# Substitutions in a nanobody designed against acyl carrier protein

Target, acyl carrier protein from Verrucomicrobiaceae: MKVEARLKKIIVDQLGVTADKVVLTADLFKDLGADSLDAVELVMACEEEFNLSIRDEDAAKIRTVGDTLKTLIELGAR

Starting nanobody, numbered sequentially along the chain: QVQLVESGGGSVQAGGSLRLSCAASGNTDEISIMGWFRQGPGKEREGVASILDVFGATYYTDSVKGRFTISQDNAKNTIYLQMNSLKPEDTAMYFCAGTDLSGWELGNFEAFVYWGRGTQVTVSS

The two are predicted to dock like this:
């Protein structure tokens, strides 16, 4: 499964939103309803899925679905 | 092995429309971004439009915005380029291309790895 498809599935599963709401420009908090705990759990799910370590400074820059995808790719997600 | 096959090229008068198709086959899991390029007579190849597979986000070069539309049929591993209001300067060989997410940005036409043979579009005045 492609990286972008796996990320979309994680967001749907973790945030309980429908797939059609998961667009690149969607803000995880404002548009998709994530709170602080959701954000931590989302980062952990991504680390587990992609076998990556996401530093707090990288996680702090994540606002949108697109930010998340870009961060994963920069960290070597495949 | 990835193969990209374009079709739909031809000749039209200025103001006309054409729709290009590009079918991808083989190990298409290696392709996340597909796009269209063109090369006019005596010009360097330039990017025209691209689309990100799963999210459907699109990018267009300025000279075609509002006239061209890139789209996809995920069930057929096919992208399209709907070209409306064609001008003589749109005359070119049009190429389908694909790449993975390395160096990902939709407007980055330098990262494309897989290429079709091209289809000719000729727009007469």
């Amino acid at each position: 499964m492609k990286v972008e498809a796996r990320l979309k599935k994680i967001i749907v599963d973790q945030l309980g939103v429908t797939a059609d709401k998961v667009v690149l420009t969607a803000d995880l908090f404002k548009d998709l309803g994530a709170d602080s705990l959701d954000a931590v759990e989302l980062v952990m799910a991504c680390e587990e899925e992609f076998n990556l370590s996401i530093r707090d400074e990288d996680a702090a820059k994540i606002r949108t679905v697109g930010d998340t995808l870009k961060t994963l790719i920069e960290l070597g997600a495949r | 092995q990835v193969q990209l096959v374009e079709s739909g090229g031809g000749s039209v008068q200025a103001g006309g429309s054409l729709r290009l198709s590009c079918a991808a086959s083989g190990n298409t899991d290696e392709i996340s971004i597909m796009g269209w390029f063109r090369q006019g007579p005596g010009k360097e190849r330039e990017g025209v439009a691209s689309i990100l597979d799963v999210f459907g986000a699109t990018y267009y070069t300025d000279s075609v915005k509002g006239r061209f539309t890139i789209s996809q049929d995920n069930a057929k591993n096919t992208i399209y380029l709907q070209m409306n209001s064609l001008k003589p300067e749109d005359t070119a060989m049009y190429f389908c291309a694909g790449t993975d997410l390395s160096g990902w940005e939709l407007g980055n036409f330098e990262a494309f790895v897989y290429w079709g043979r091209g289809t000719q579009v000729t727009v007469s005045s």

All structures and outcomes here come from computation rather than measurement.

## Glu30Ser

Q: Is Glu30Ser predicted to compromise recognition of the target?

A: No, predicted recognition is essentially unaffected. Neither glutamate nor serine at this CDR1 position keeps in contact with the target, which may explain why the charge is dispensable. The starting nanobody remains the template, the best design so far, from which each mutant is made.

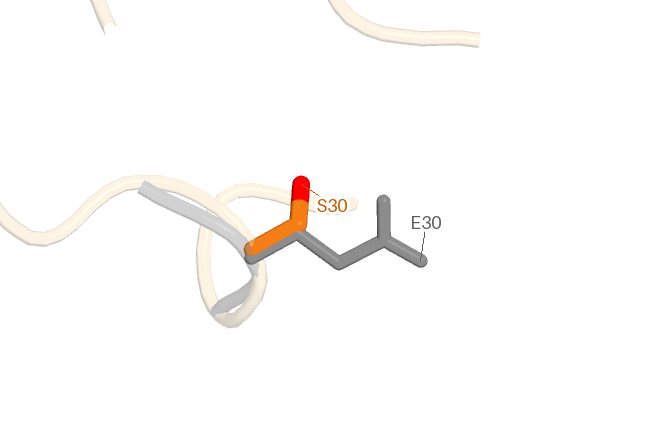
Glu30Ser, with the old side chain gray and the new one orange; target residues, blue in close-ups, are too distant to appear. Only one of the repeated predictions is pictured each time, with dashes for its possible hydrogen bonds; the text follows the consensus of the predictions, so the two can differ.

## Ser32Arg

Q: Would the Ser32Arg mutant be expected to bind less well than the template?

A: Yes, far less well. Ser32 in CDR1 hydrogen-bonds to target Glu4, whereas the arginine mutant cannot be placed reliably on the target. Although arginine's charge complements glutamate, its long side chain probably does not fit where serine does.

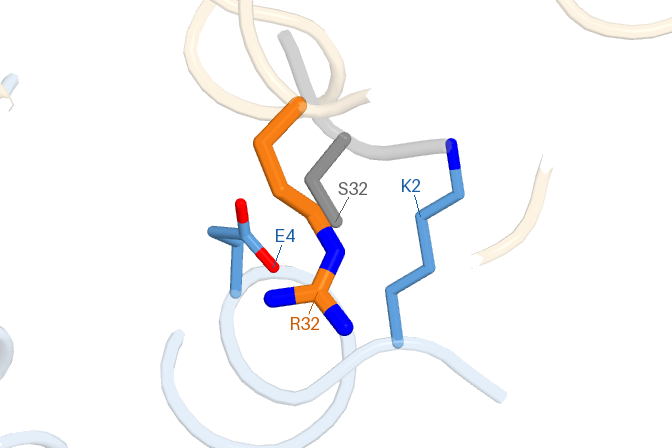
Ser32Arg beside target Lys2 and Glu4.

## Asp29Glu/Leu101Ile

Q: Is the nanobody predicted to bind better with Asp29Glu/Leu101Ile?

A: Yes, better. In CDR3, Leu101 rests against target Ile73, while Ile101 also reaches target Val3 and Glu4. Binder Trp104 gains contact with Ile73 too. In CDR1, either acid at position 29 only grazes target Lys2.

Isoleucine branches closer to the backbone and may fit these helical residues more snugly, although the gain cannot be assigned to one substitution. This mutant becomes the template.

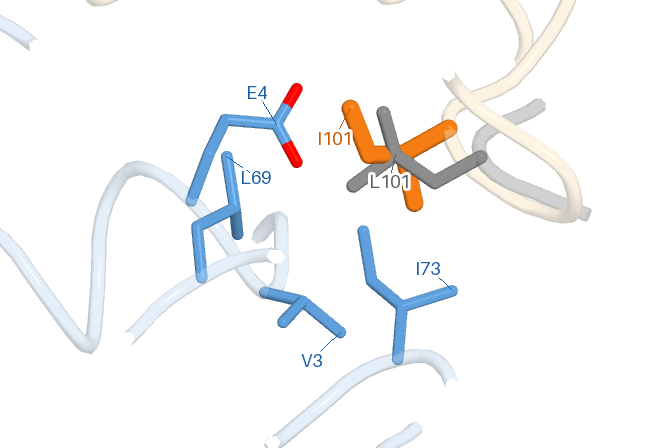
Leu101Ile with target Val3, Glu4, Leu69 and Ile73.

## Phe55Asn

Q: Is the Phe55Asn mutant predicted to be worse at binding than the template?

A: Yes, much worse. Phe55 in CDR2 lies against target Val22, Val23, Leu24 and Val65, as well as Glu4 and Lys8. With asparagine, no dependable binding arrangement emerges. A small polar amide probably cannot replace an aromatic ring on this largely hydrophobic patch.

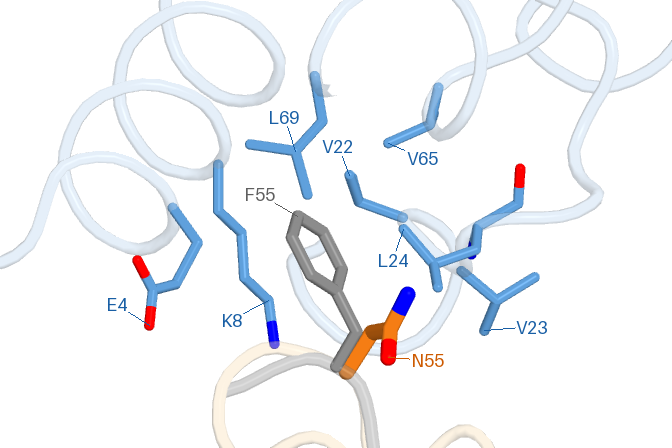
Phe55Asn laid onto the template's pose, near target Lys8, Val22, Leu24 and Val65.

## Ser32Asp/Asp53Asn

Q: Does Ser32Asp/Asp53Asn compromise predicted recognition?

A: Yes, predicted recognition is compromised. Binder position 32 trades its hydrogen bond to target Glu4 for a negative charge close to that acid. In CDR2, Asp53's salt bridge to target Lys2 becomes a hydrogen bond from neutral Asn53.

Both changes plausibly weaken electrostatic attraction. The mutant falls behind even though target Glu4 gains packing from binder Leu52 and backbone hydrogen bonds with binder Val54 and Phe55.

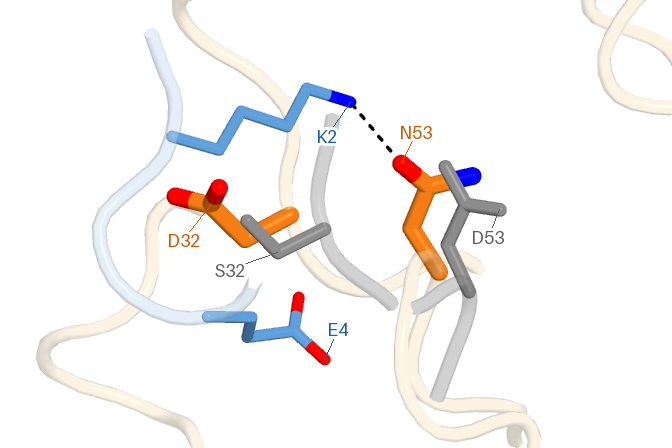
Ser32Asp/Asp53Asn with target Lys2 and Glu4.

## Ile31Gln/Ile101Arg

Q: Would the Ile31Gln/Ile101Arg mutant be expected to bind less well than the template?

A: Yes, by a wide margin. Ile31 in CDR1 makes a backbone hydrogen bond to target Lys2, and binder Ile101 meets target Val3, Glu4 and Ile73. The mutant's placement is too uncertain to assign contacts. Arginine may be poorly suited to the partly hydrophobic site, but glutamine could also contribute.

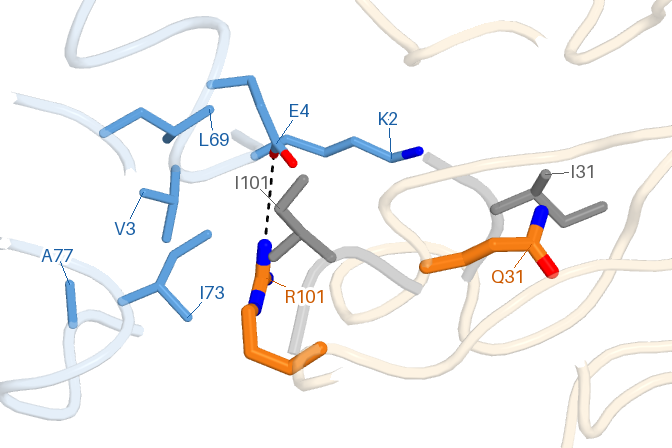
Ile31Gln/Ile101Arg near target Lys2, Val3, Glu4 and Ile73.

## Ser32Asn/Ser102Val

Q: Is modelled binding better with Ser32Asn/Ser102Val?

A: No, far worse. In the template, Ser32 hydrogen-bonds to target Glu4, and Ser102 in CDR3 just brushes target Ile73. The mutant yields no trustworthy complex. Asparagine can form hydrogen bonds but may lack the size and geometry needed here, though its effect is not separated from valine's.

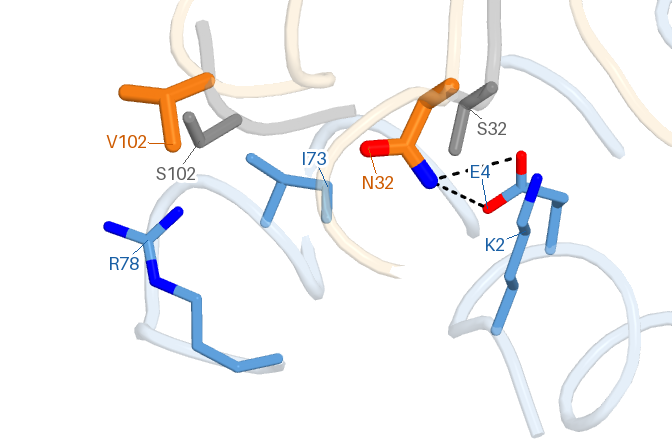
Ser32Asn/Ser102Val with target Lys2, Glu4, Ile73 and Arg78.

## Asp53Glu/Trp104Phe

Q: Is the Asp53Glu/Trp104Phe mutant predicted to be worse at binding than the template?

A: No, it is predicted to be better. Binder Glu53 keeps the salt bridge to target Lys2. In CDR3, Phe104 retains tryptophan's contacts with target Leu69, Lys70 and Ile73, but lacks the one with Leu24 in this model.

The contacts alone do not explain the gain. The longer acid may reach lysine more comfortably, or the smaller ring may sit better against the helix. Both substitutions enter the template.

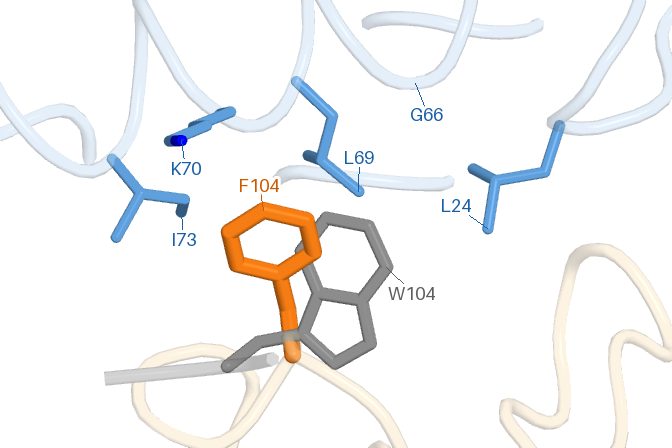
Trp104Phe near target Leu24, Leu69, Lys70 and Ile73.

## Phe55Asn/Ser102Gly

Q: Is Phe55Asn/Ser102Gly expected to compromise recognition?

A: Yes, severely. Binder Phe55 covers target Glu4, Lys8, Val22, Leu24 and Val65, while binder Ser102 skims target Ile73. The mutant has no well-defined position on the target. Phe55Asn is damaging on its own in the earlier template, so losing the ring is probably enough to explain this result.

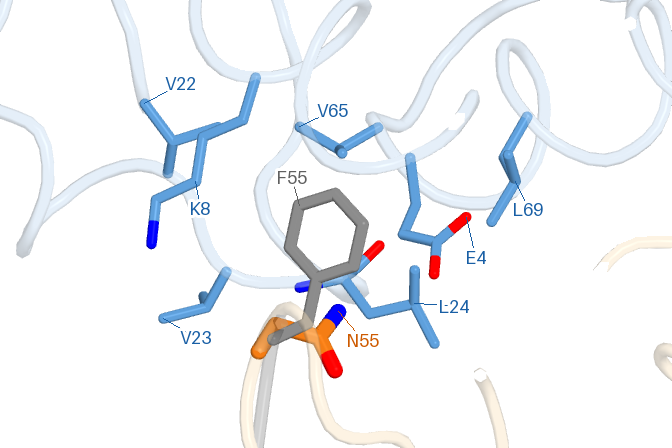
Phe55Asn superimposed on the template's pose, with target Glu4, Lys8, Val22, Leu24 and Val65.

## Ile101Gly

Q: Would the Ile101Gly mutant be expected to bind less well than the template?

A: Yes, much less well. In this template, Ile101 nestles against target Glu4 and Ile73, and with glycine the complex cannot be modelled reliably. Glycine removes the side chain and frees the backbone, so both lost packing and a looser CDR3 are plausible causes.

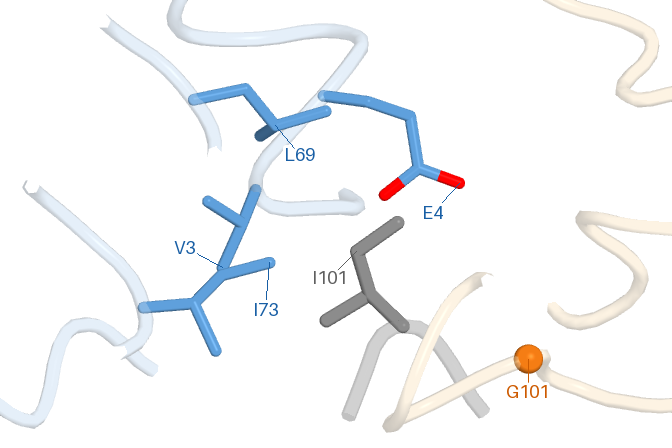
Ile101Gly with target Val3, Glu4, Leu69 and Ile73.

## Ser32Thr/Val54Leu

Q: Is the nanobody predicted to bind better with Ser32Thr/Val54Leu?

A: No, much worse. Binder Ser32 hydrogen-bonds to target Glu4. Val54 in CDR2 sits against target Glu4, Ala5 and Lys8, with a backbone hydrogen bond to Lys8. The mutant's contacts are uncertain because no convincing arrangement is found. Both substitutions preserve chemical character while adding a carbon, suggesting that at least one site has little spare room.

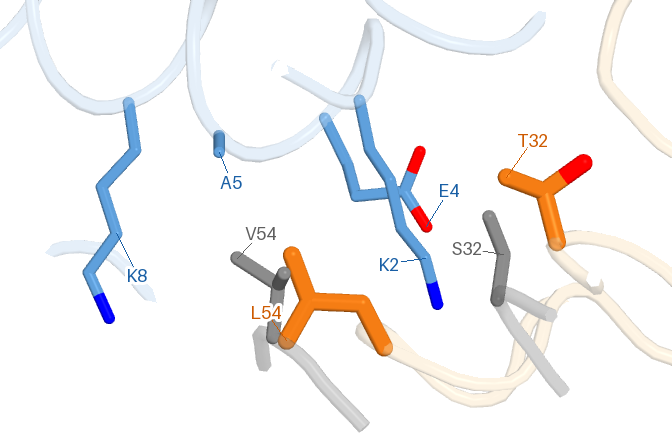
Ser32Thr/Val54Leu with target Lys2, Glu4, Ala5 and Lys8.

## Ala57Leu/Phe104Tyr

Q: Is computed binding worse for Ala57Leu/Phe104Tyr than for the template?

A: Yes, far worse. In CDR2, Leu57 touches target Leu24 as alanine does. Binder Tyr104 keeps phenylalanine's contacts with target Leu69 and Ile73 but loses Lys70. This small change hardly explains so large a drop. Leucine's bulk or the cost of burying tyrosine's hydroxyl could be involved.

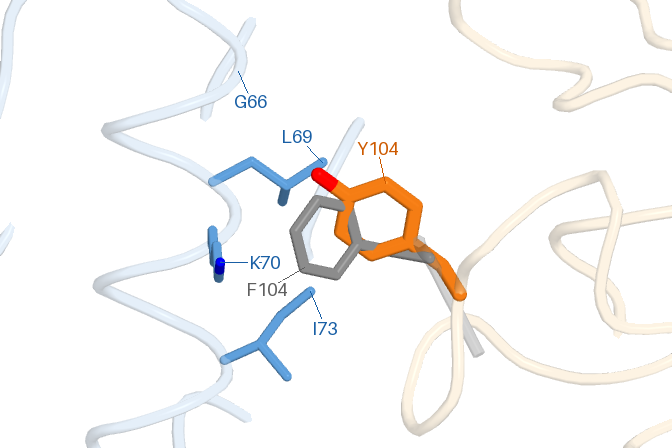
Phe104Tyr beside target Gly66, Leu69, Lys70 and Ile73.

## Glu29Asp/Ile101Leu

Q: Does Glu29Asp/Ile101Leu compromise predicted recognition?

A: Yes, greatly. Binder position 29 still only grazes target Lys2, and binder Leu101 meets target Glu4 and Ile73 just as isoleucine does, so the contacts offer no explanation. Reversing the earlier pair of substitutions supports its value, but again does not show which member matters.

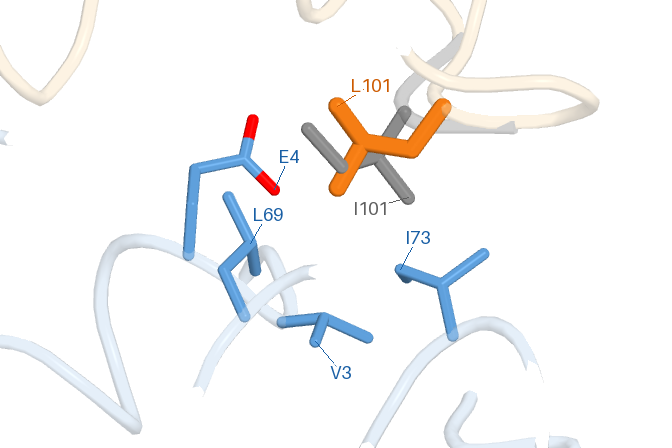
Ile101Leu with target Val3, Glu4, Leu69 and Ile73.

## Asn108Asp

Q: Would the Asn108Asp mutant be expected to bind less well than the template?

A: No, about as well. Neither residue at this CDR3 position makes lasting contact with the target. A salt bridge appears between binder Glu105 and target Lys70 without a clear predicted benefit, perhaps because water competes for those charges. The template keeps Asn108.

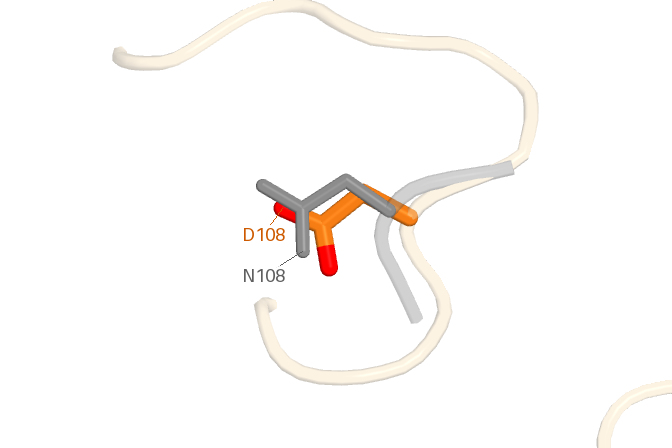
Asn108Asp, with no target residue near enough to show.

## Gly56Asp

Q: Is modelled binding better with Gly56Asp?

A: Yes, better. Neither glycine nor aspartate at this CDR2 position consistently touches the target, so direct contacts do not account for the gain. Aspartate might restrain the loop beside binder Phe55 or improve longer-range electrostatics. This mutant becomes the template.

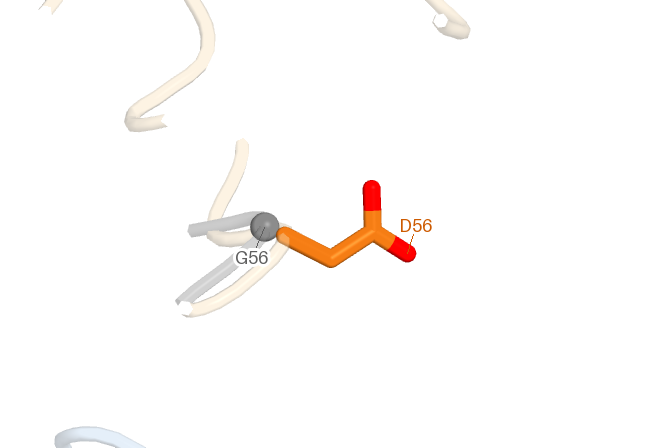
Gly56Asp, with no target residue close enough to be drawn.

## Leu52Phe/Ile101Pro

Q: Is the Leu52Phe/Ile101Pro mutant predicted to be worse at binding than the template?

A: Yes, far worse. In CDR2, Leu52 contacts target Leu24, and Phe52 adds target Glu4 and Leu69. However, binder Pro101 loses all of isoleucine's contacts, with target Val3, Glu4, Leu69 and Ile73. Binder Ala57 also parts from target Leu24, and binder Phe104 from target Leu69.

Proline may distort CDR3, and the larger ring at position 52 may displace its neighbours.

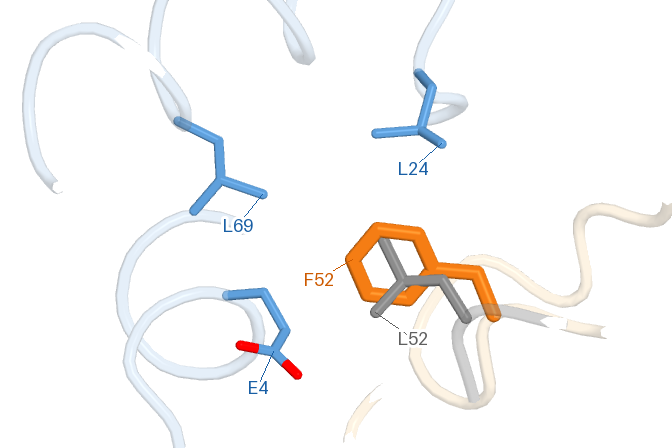
Leu52Phe with target Glu4, Leu24 and Leu69.

## Ser32Tyr/Val54Glu

Q: Is Ser32Tyr/Val54Glu expected to compromise recognition?

A: Yes, severely. Binder Ser32 and Val54 both meet target Glu4, and Val54 also engages target Ala5 and Lys8. The mutant cannot be positioned with any certainty. Tyrosine may crowd serine's site, while the new glutamate may be repelled by target Glu4. Either could be responsible.

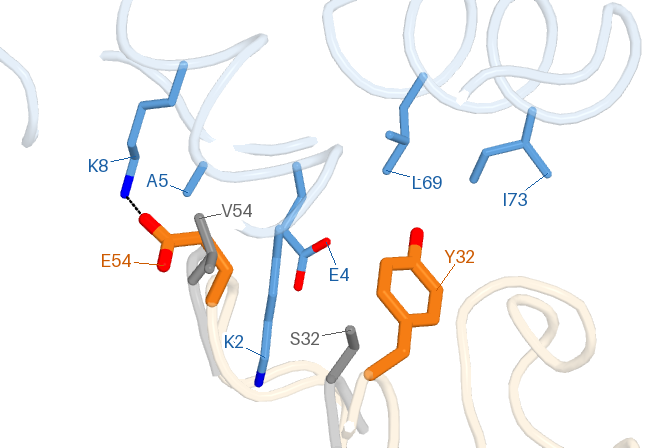
Ser32Tyr/Val54Glu near target Lys2, Glu4, Ala5 and Lys8.

## Thr28Val/Phe55Val

Q: Would the Thr28Val/Phe55Val mutant be expected to bind less well than the template?

A: Yes, far less well. Thr28 in CDR1 makes only glancing contact with target Lys2, whereas binder Phe55 spans target Glu4, Lys8, Val22, Leu24 and Val65. No reliable complex emerges for the mutant. Valine is hydrophobic but probably too small to replace the ring, although an effect of Thr28Val cannot be excluded.

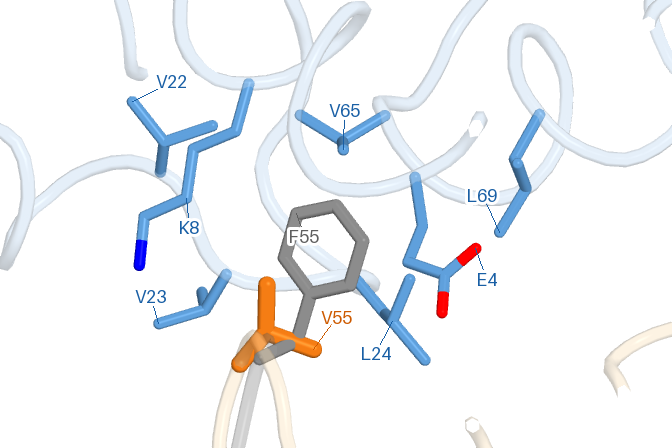
Phe55Val laid onto the template's pose, near target Lys8, Val22, Leu24 and Val65.

## Asp29Glu/Asp53Glu/Gly56Asp/Leu101Ile/Trp104Phe

The best design overall carries these five substitutions. It is predicted to bind far better than the starting nanobody, and its interface is modelled with confidence.

Final sequence: QVQLVESGGGSVQAGGSLRLSCAASGNTEEISIMGWFRQGPGKEREGVASILEVFDATYYTDSVKGRFTISQDNAKNTIYLQMNSLKPEDTAMYFCAGTDISGFELGNFEAFVYWGRGTQVTVSS

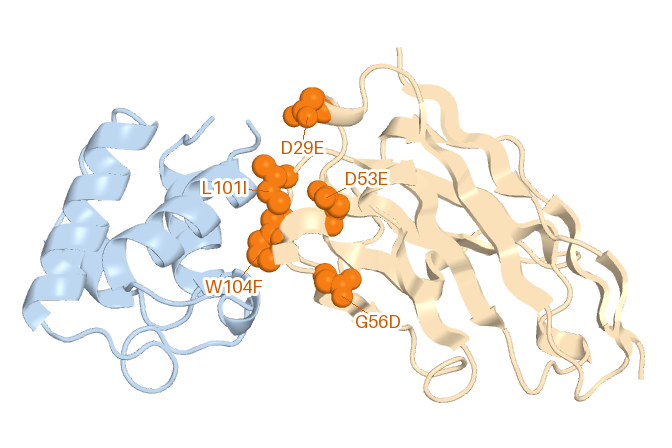
The final complex, with the target pale blue, the binder pale orange and the side chains that differ from the start as orange spheres.

## What this target wants from a binder

The predictions favor a hydrophobic core of carefully matched shapes. Binder position 55 favors phenylalanine, whose ring covers target Val22, Leu24 and Val65, with binder Leu52 and Ala57 also meeting Leu24. In CDR3, branched Ile101 bridges target Val3 and Glu4 to Leu69 and Ile73, and aromatic Phe104 lies against target Leu24, Leu69 and Ile73.

Near the target's N-terminus, the predictions favor small side chains and complementary polar groups. Binder Ser32 hydrogen-bonds to target Glu4, and compact Val54 fits against the same helix. Target Lys2 is held by a salt bridge from binder Glu53 and a backbone hydrogen bond with binder Ile31. Within the binder, Glu53 is supported only together with Phe104, and Ile101's advantage over leucine only together with Glu29. Asp56 helps on its own, without a steady contact.

The clearest changes to avoid in the binder are asparagine at 55, glycine at 101 and arginine at 32. Paired substitutions also caution against other replacements of Ser32, a larger or charged residue at 54, valine at 55, arginine or proline at 101, and Leu57 combined with Tyr104. The predictions favor preserving the fit at these sites, since extra contacts elsewhere do not by themselves improve a design.